Student: The target is the flagellar regulatory protein FliT from Erwiniaceae: MSHLPHVFETYQHLLSLSQNMLRLANDGEWDALIATEVDYVSAVEKMALVTQKHSLSDRTLQQIRPVLRHLIDNETEVKRLLQQRQDELSRLIAGSTTQRNVLHAYGNLSGQLLMPHDHN

The starting nanobody, numbered sequentially, is: QVQLVESGGGLVQAGGSLRLSCAVSGRTSDIKGIGWFRQAPGKEREFVATIYESLGLILYADSVKGRFTISRDTAKNMVFLQMNSLKIEDTALYYCAVEGYGSRSGPDNDDDFDYWGQGTQVTVSS

Predicted complex (target, then binder):
């Protein structure tokens, strides 16, 4: 059963979302990053299901493993940038309710998008 | 600085089972991926199974899928490889391996991993 084009399309879509999220985080476009999070989480879930359902050859696994590493590297950097932003906002937390809501959203984003280190 | 110590290898008849263990110590919070590789005499080291916990994903080589199960006990810093329905072709030195932060990139099966154990021998007889 040949599902190879569907598998690669799924990984390419996820990589595109990951790269876009990293760019948004680097540019400080935090509202856009938060808005993209739902699509990223869905894409990760789809990638895991597609990978689990298909019989992938060792050659195909060799092709997707670099993509997985790149996704993890991007996830790590986005998480680092979000933590920096969260720390910055914490110093301003005596400020407006809007800043508080943004801080909660960034904390949720880190936990939802990029699975926390501390929780399984 | 992650240290890996494998155990559980041995001699087993075809169709049998073994469970490999990997004790992981050091800076375990830096681990991106952890898995098993193997090398048969005269062959290249090959991928067996890897856990990518942040992605909720476990990968298996096609040759072992359905027969081998990788699992992790984070409380004990242990990783396991349950090997069922063993074949003579599974005879190899089995390595536990860890991909940490700042890992090298590359297209090869083993270029992504920074830390390796010394290996545990699995020998499957007819």
């Amino acid at each position: 059963m040949s599902h190879l084009p569907h598998v690669f399309e799924t990984y390419q879509h996820l990589l595109s979302l990951s790269q876009n999220m990293l760019r948004l985080a680097n540019d400080g476009e935090w509202d856009a990053l938060i808005a993209t999070e739902v699509d990223y989480v869905s894409a990760v879930e789809k990638m895991a299901l597609v990978t689990q359902k298909h019989s992938l050859s060792d050659r195909t696994l060799q092709q997707i493993r670099p993509v997985l590493r790149h996704l993890i590297d991007n996830e790590t950097e986005v998480k680092r940038l979000l933590q920096q932003r969260q720390d910055e906002l914490s110093r301003l937390i005596a400020g407006s309710t809007t800043q508080r809501n943004v801080l909660h959203a960034y904390g949720n984003l880190s936990g939802q998008l990029l699975m926390p280190h501390d929780h399984n | 600085q992650v240290q890996l110590v494998e155990s559980g290898g041995g001699l087993v008849q075809a169709g049998g089972s073994l469970r490999l263990s990997c004790a992981v110590s050091g800076r375990t919070s830096d681990i991106k991926g952890i898995g098993w590789f193997r090398q048969a005499p005269g062959k290249e080291r090959e991928f067996v199974a890897t856990i990518y916990e942040s992605l909720g994903l476990i990968l298996y080589a096609d040759s072992v899928k359905g027969r081998f199960t990788i699992s992790r006990d984070t409380a004990k810093n242990m990783v396991f490889l349950q090997m069922n329905s063993l074949k003579i072709e599974d005879t190899a030195l089995y390595y536990c391996a860890v991909e940490g932060y700042g890992s090298r990139s590359g297209p090869d099966n083993d270029d992504d991993f920074d830390y390796w154990g010394q290996g545990t021998q699995v020998t499957v007889s007819s």

Tutor: All structures and binding effects here are computed rather than measured, and may be mistaken.

Student: The first step changes the binder's Gly56 to Leu in CDR2 and Asp112 to Glu in CDR3. Gly56 grazes target Ala48, while Asp112 forms salt bridges with target Arg65 and Arg69. Does this reduce predicted binding?

Tutor: No, it increases it, and this becomes the baseline. The pose shifts: Leu56 lies against target Val44 and Glu45, and binder Leu55 reaches target Leu71. Glu112 only brushes Arg69, and binder Lys32 and Leu59 lose target Asp73 and Leu68, respectively. Added nonpolar contact may outweigh the lost salt bridges.

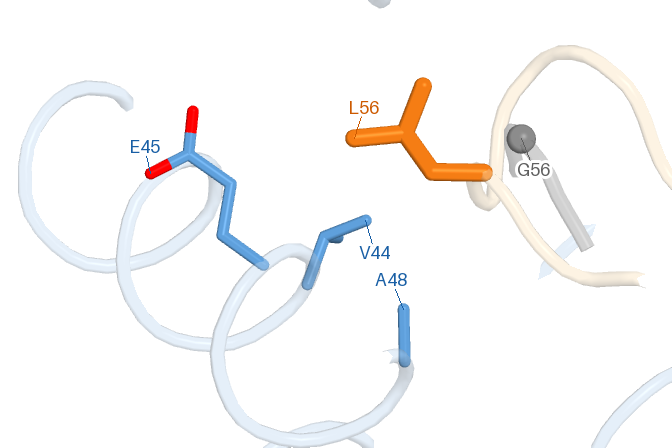
Gly56 to Leu near target Val44, Glu45 and Ala48, with the old side chain gray, the new orange and target residues blue. Dashes in these pictures mark polar contacts in a single prediction; the text goes by what most predictions agree on, which may be fewer bonds.

Student: Next come Leu57 to Val and Asp111 to Phe. Leu57 rests on target Met47, Ala48, Thr51 and Leu68; Asp111 has no steady contact. Does this hurt modelled binding?

Tutor: Yes, it hurts. Val57 keeps only Met47 and Leu68, and Phe111 skims target Arg65, Pro66 and Arg69. Although binder Leu55 and Leu59 pick up Leu68, valine is probably too short for this patch.

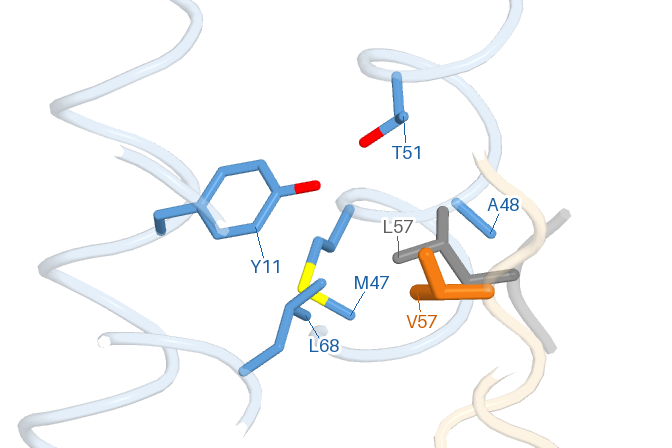
Leu57 to Val beside target Met47, Ala48, Thr51 and Leu68.

Student: Take Leu59 to Thr and Asp111 to Lys. Only Leu59 has a steady partner, target Leu61. True or false: predicted binding changes very little.

Tutor: False; it deteriorates sharply, with no reliable placement of the binder. Threonine offers less nonpolar surface, and lysine may be repelled by target arginines; either could matter.

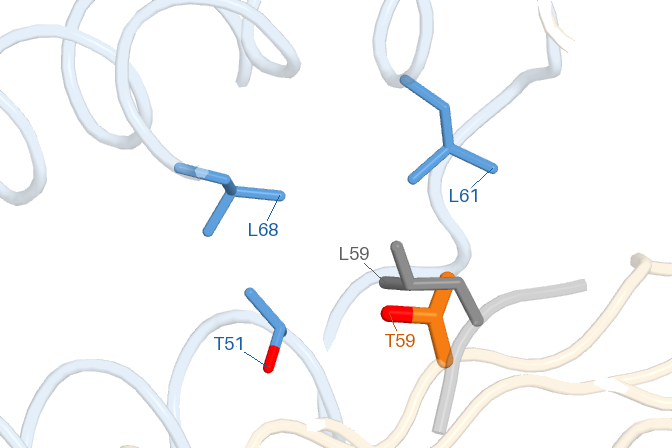
Leu59 to Thr near target Thr51, Leu61 and Leu68.

Student: Now Thr50 to Ser, Ser54 to Leu and Leu55 to Val. On the target, Thr50 brushes Arg65, Ser54 hydrogen-bonds to Glu75, and Leu55 meets Met47, Leu71 and Ile72. Is predicted affinity enhanced?

Tutor: No, it is greatly diminished, and the pose is uncertain. Leucine cannot make serine's hydrogen bond and valine has less reach, but the causes cannot be separated.

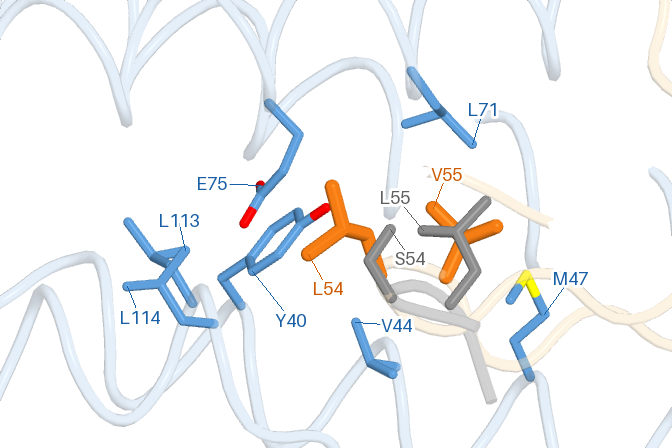
Leu55 to Val and Ser54 to Leu near target Met47, Leu71 and Glu75.

Student: Consider Leu55 to Phe, at that same nonpolar patch, with Asp110 to Asn, which has no steady contact. True or false: this would cost some predicted binding.

Tutor: True, much is lost, and no dependable pose emerges. A rigid ring may fit poorly where leucine sits, though the lost charge could contribute.

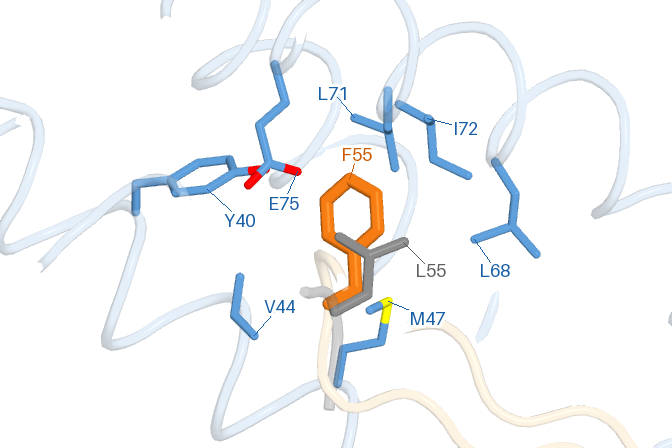
Leu55 to Phe among target Met47, Leu68, Leu71 and Ile72.

Student: In CDR3, Tyr101 to Pro and Pro107 to Gly replace residues without steady target contacts. Claim: variant and baseline are predicted to bind about equally. True or false?

Tutor: False; the variant does better and becomes the baseline. Pro101 settles against target Thr76, while Gly107 has no steady partner. Moving the loop's stiff and flexible points may help it fit.

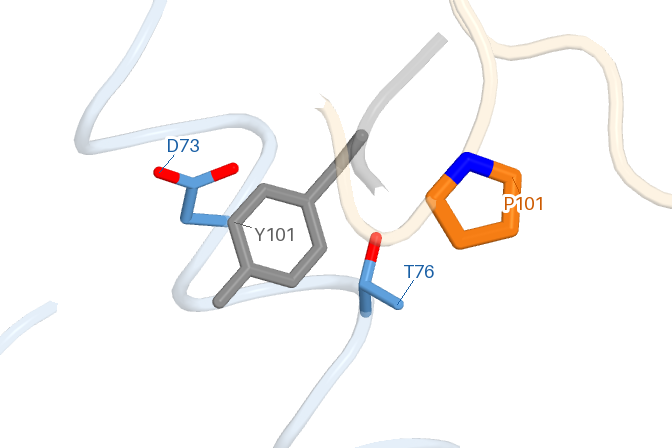
Tyr101 to Pro near target Asp73 and Thr76.

Student: Next are Tyr52 to Ser, Pro101 to Ala and Ser103 to Arg. Tyr52 leans on target Ile72, Pro101 on Thr76, and Ser103 hydrogen-bonds to target Arg69. Do these reduce predicted binding?

Tutor: Yes, severely, leaving no credible pose. Two nonpolar contacts probably shrink, and a positive charge arrives near Arg69.

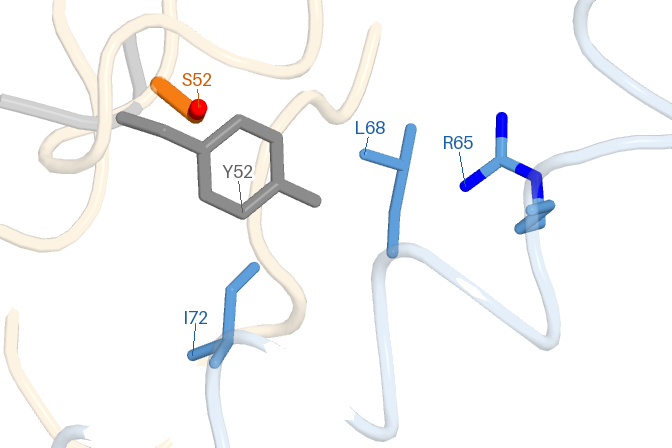
Tyr52 to Ser near target Arg65, Leu68 and Ile72.

Student: What about Tyr52 to Val, Leu57 to Thr and Glu112 to Trp? Tyr52 touches target Ile72, Leu57 covers the patch around target Met47, and Glu112's backbone hydrogen-bonds to target Arg69. Is modelled binding hurt?

Tutor: Yes, badly. Val52 keeps Ile72, and Trp112 keeps the backbone bond while lying against target Arg65 and Arg69. Binder Leu59 gains target Leu68, but Thr57 retains only Leu68 and Pro101 leaves target Thr76. Shortening residue 57 again looks costly.

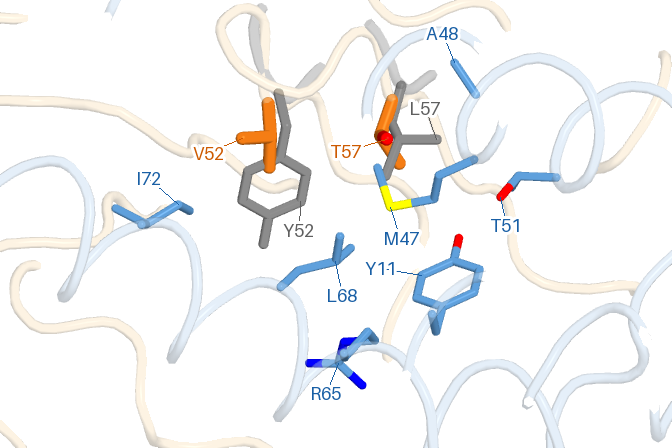
Leu57 to Thr and Tyr52 to Val near target Met47, Leu68 and Ile72.

Student: Now Leu59 to Pro, Gly100 to Ala and Ser103 to Phe. Leu59 contacts target Leu61; Gly100 grazes target Arg69, to which Ser103 hydrogen-bonds. True or false: predicted binding hardly changes.

Tutor: False; it falls steeply, and the binder's position is unresolved. Proline may distort the strand, and phenylalanine lacks serine's hydroxyl.

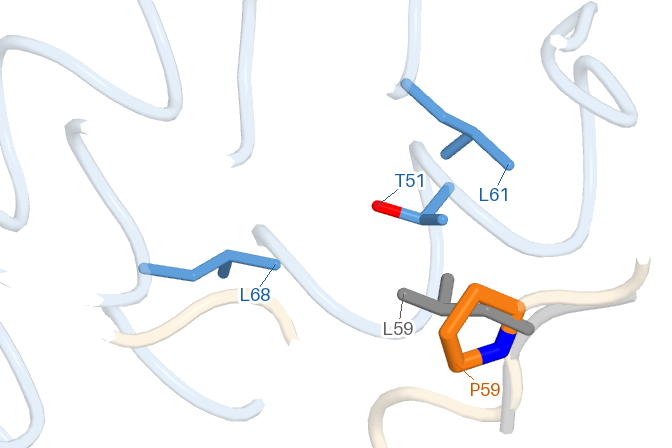
Leu59 to Pro, laid onto the earlier design's pose, near target Thr51, Leu61 and Leu68.

Student: Take Glu99 to Met and Arg104 to Lys. Glu99 forms a salt bridge with target Arg69; Arg104 has no steady contact. Is computed affinity enhanced?

Tutor: No, it is much diminished, with no trustworthy pose. Methionine cannot form that bridge, but the pairing leaves the cause open.

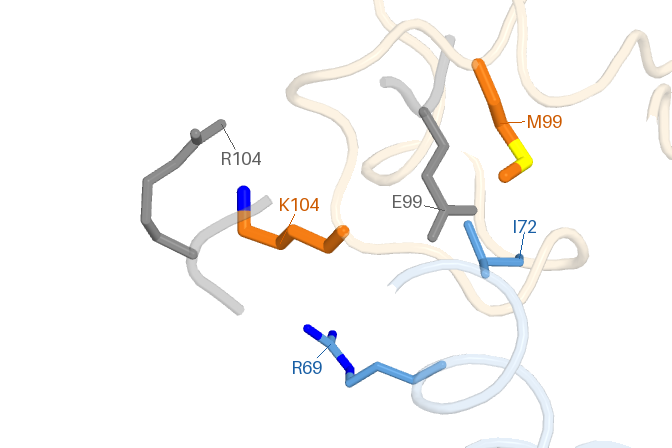
Glu99 to Met and Arg104 to Lys near target Arg69 and Ile72.

Student: This step pairs Leu55 to Phe with Glu99 to Asp. Leu55 touches target Leu71, and Glu99 pairs with target Arg69. True or false: predicted binding would suffer.

Tutor: True, heavily, and the pose is unclear. Aspartate keeps the charge with less reach. Both Phe55 variants fare poorly, which casts suspicion on the ring.

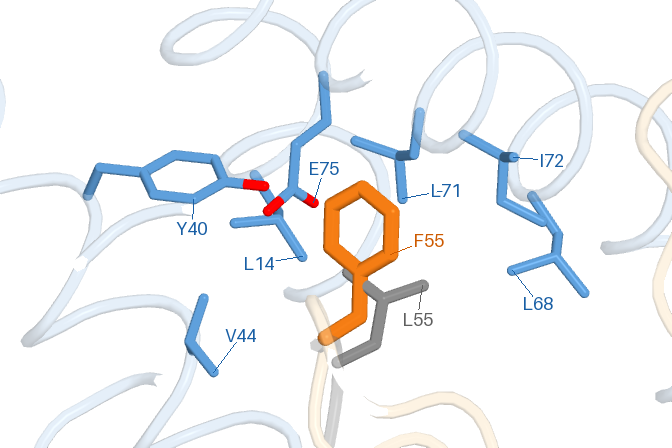
Leu55 to Phe near target Val44, Leu68, Leu71 and Ile72.

Student: Then Pro101 to Ile and Glu112 to Phe. Pro101 rests on target Thr76, and Glu112's backbone bonds to target Arg69. Claim: predicted binding about equals the baseline's. True or false?

Tutor: True, and the baseline stays. Ile101 has no steady contact, but Phe112 spreads over target Arg65, Pro66 and Arg69, and binder Ile58 gains a backbone hydrogen bond to target Gln52. Gains and losses may cancel.

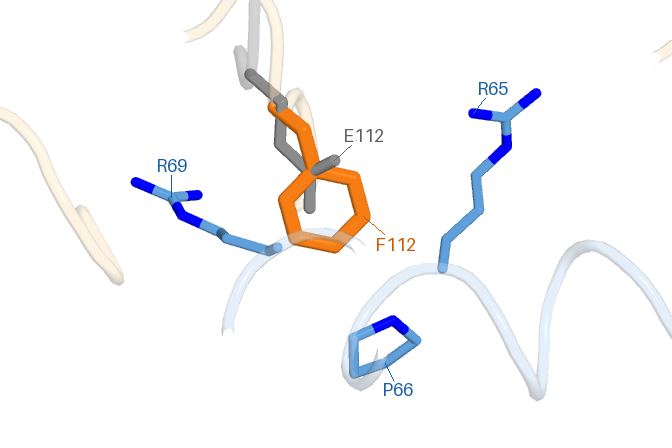
Glu112 to Phe beside target Arg65, Pro66 and Arg69.

Student: Consider Leu55 to Met and Ser103 to Lys, whose present partners are target Leu71 and Arg69, respectively. Does this reduce predicted binding?

Tutor: Yes, greatly, with no convincing pose. Methionine may fit less snugly than leucine, and lysine may be repelled by Arg69.

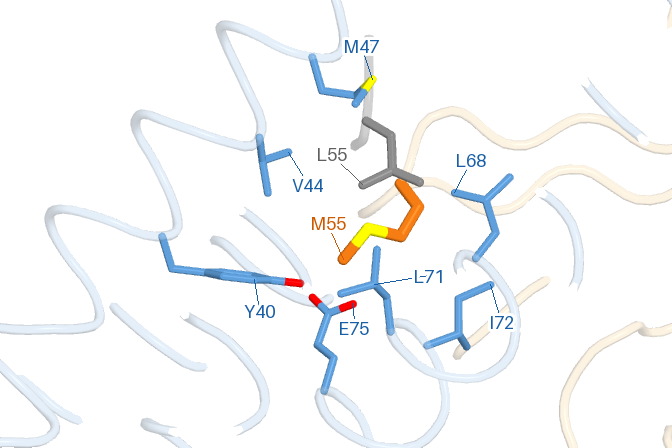
Leu55 to Met among target Met47, Leu68, Leu71 and Ile72.

Student: Now Leu56 to Gly and Pro101 to Ile. Leu56 lies against target Val44 and Glu45, and Pro101 against Thr76. Do these hurt modelled binding?

Tutor: Yes, considerably. Gly56 merely skims target Ala48 and His117, while Ile101 meets target Ile72. Binder Leu57 loses Ala48, and binder Asp62 loses target Ser57. Since Ile101 was tolerated alongside Phe112, removing Leu56 is the likelier cause.

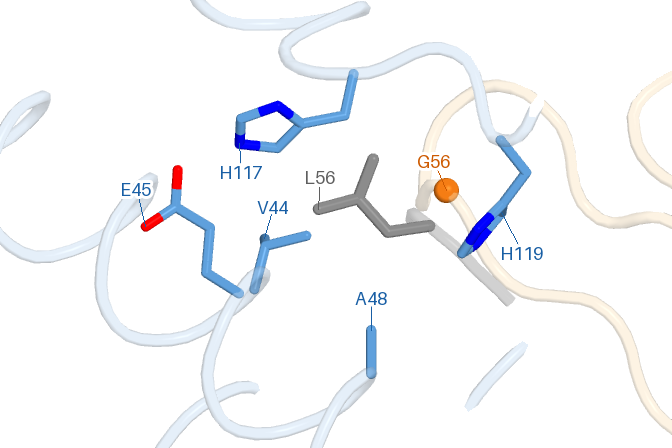
Leu56 to Gly near target Val44, Glu45, Ala48 and His117.

Student: Next come Ser54 to Gly, Leu56 to Glu and Asn109 to Trp. Ser54 bonds to target Glu75, Leu56 covers target Val44 and Glu45, and Asn109 has no steady partner. True or false: predicted binding changes little.

Tutor: False; it deteriorates markedly. Gly54 only brushes Glu75, and Glu56 has no steady contact, perhaps repelled by Glu45. Trp109 bonds to target Asp58 and touches target Leu61, Gln62 and Arg65, yet these gains apparently cannot offset the CDR2 losses.

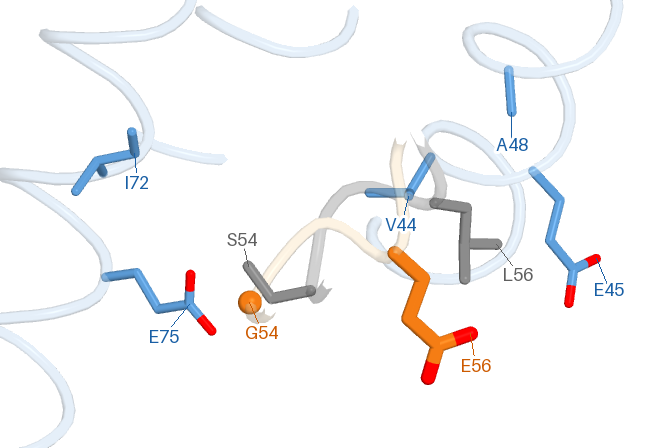
Leu56 to Glu and Ser54 to Gly near target Val44, Glu45 and Glu75.

Student: Take Leu55 to Glu and Asn109 to Gln. Only Leu55 has a steady partner, target Leu71. Is predicted affinity enhanced?

Tutor: No, it is far lower. The pose shifts, Glu55 has no steady contact, and Gln109 grazes target Gln62. Binder Lys32 regains its salt bridge with target Asp73, but Ser54 loses target Glu75 and Leu56 loses target Val44. Burying a charge in this nonpolar patch is probably too costly.

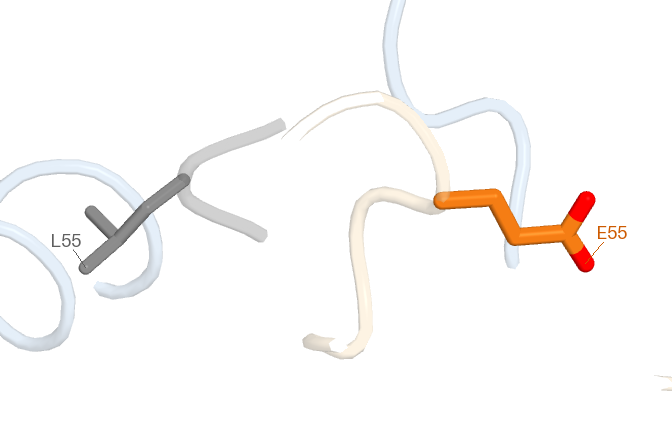
Leu55 to Glu, with the old binder laid onto the new pose and no target residue close enough to draw.

Student: Now Ser54 to Val and Leu57 to Met. Ser54 bonds to target Glu75; Leu57 sits on target Met47, Ala48, Thr51 and Leu68. True or false: this would cost predicted binding.

Tutor: True, a great deal, and the binder cannot be placed reliably. Valine lacks the hydroxyl, and methionine may not reproduce leucine's branched fit.

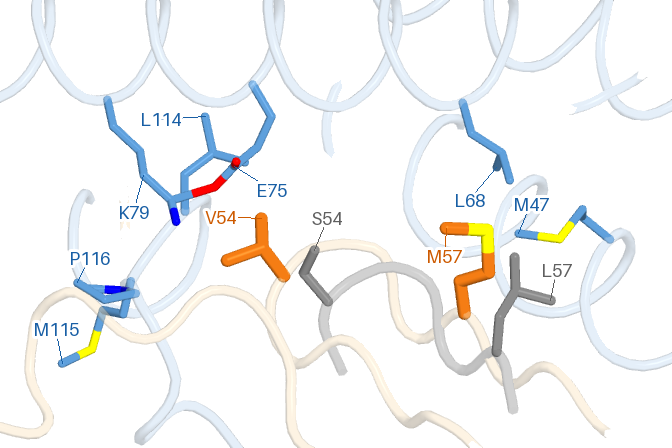
Leu57 to Met and Ser54 to Val near target Met47, Leu68 and Glu75.

Student: Consider Gly33 to Ala in CDR1, Glu99 to Met and Gly100 to Val. Gly33 has no steady contact, Glu99 pairs with target Arg69, and Gly100 grazes it. Claim: predicted binding about equals the baseline's. True or false?

Tutor: False; the variant does better and is carried forward. Met99 lies against target Arg69 and Ile72, Ala33 brushes Ile72, and Val100 grazes Arg69. Binder Leu55 adds target Val44, Met47 and Leu68. Met99 fared poorly with Lys104, so context seems to matter; replacing two glycines may steady the loops.

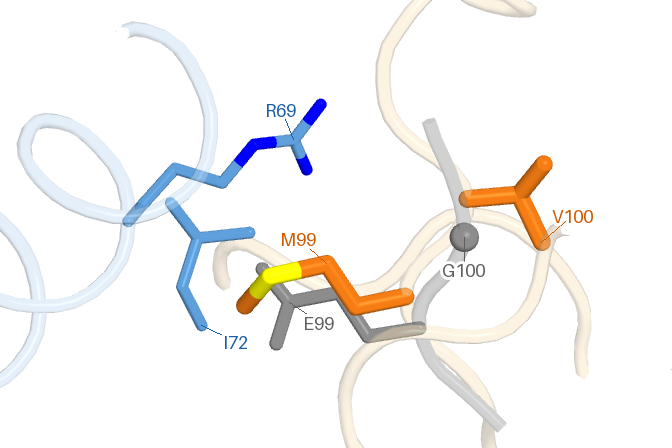
Glu99 to Met and Gly100 to Val near target Arg69 and Ile72.

Student: Which design is best overall, and what does this target want?

Tutor: That last variant, predicted to bind far better than the start. It carries Ala33, Leu56, Met99, Val100, Pro101, Gly107 and Glu112: QVQLVESGGGLVQAGGSLRLSCAVSGRTSDIKAIGWFRQAPGKEREFVATIYESLLLILYADSVKGRFTISRDTAKNMVFLQMNSLKIEDTALYYCAVMVPGSRSGGDNDDEFDYWGQGTQVTVSS

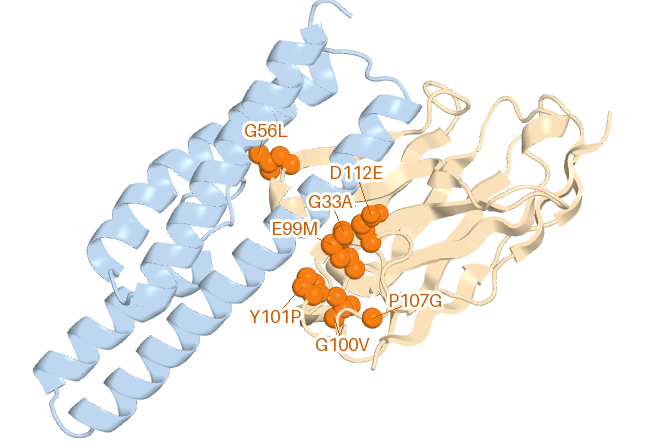
The whole final complex, target pale blue and binder pale orange, with side chains that differ from the start as orange spheres.

Tutor: The predictions favor leucines at binder positions 55, 56, 57 and 59, covering the target's helical surface at Val44, Met47, Ala48, Leu61, Leu68 and Leu71. Beside them, they favor Ser54 hydrogen-bonding to target Glu75, Tyr52 and Met99 against target Ile72, and Pro101 on target Thr76.

Binder Glu112 and Asp114 form salt bridges with target Arg65 and Arg69, respectively, though improvements can come while individual bridges are lost. The predictions disfavor shortening the CDR2 leucines, making them polar or charged, swapping in methionine at 55 or 57 or phenylalanine at 55, and replacing Ser54 or Ser103. Since every step combines changes, each single-position preference remains an inference.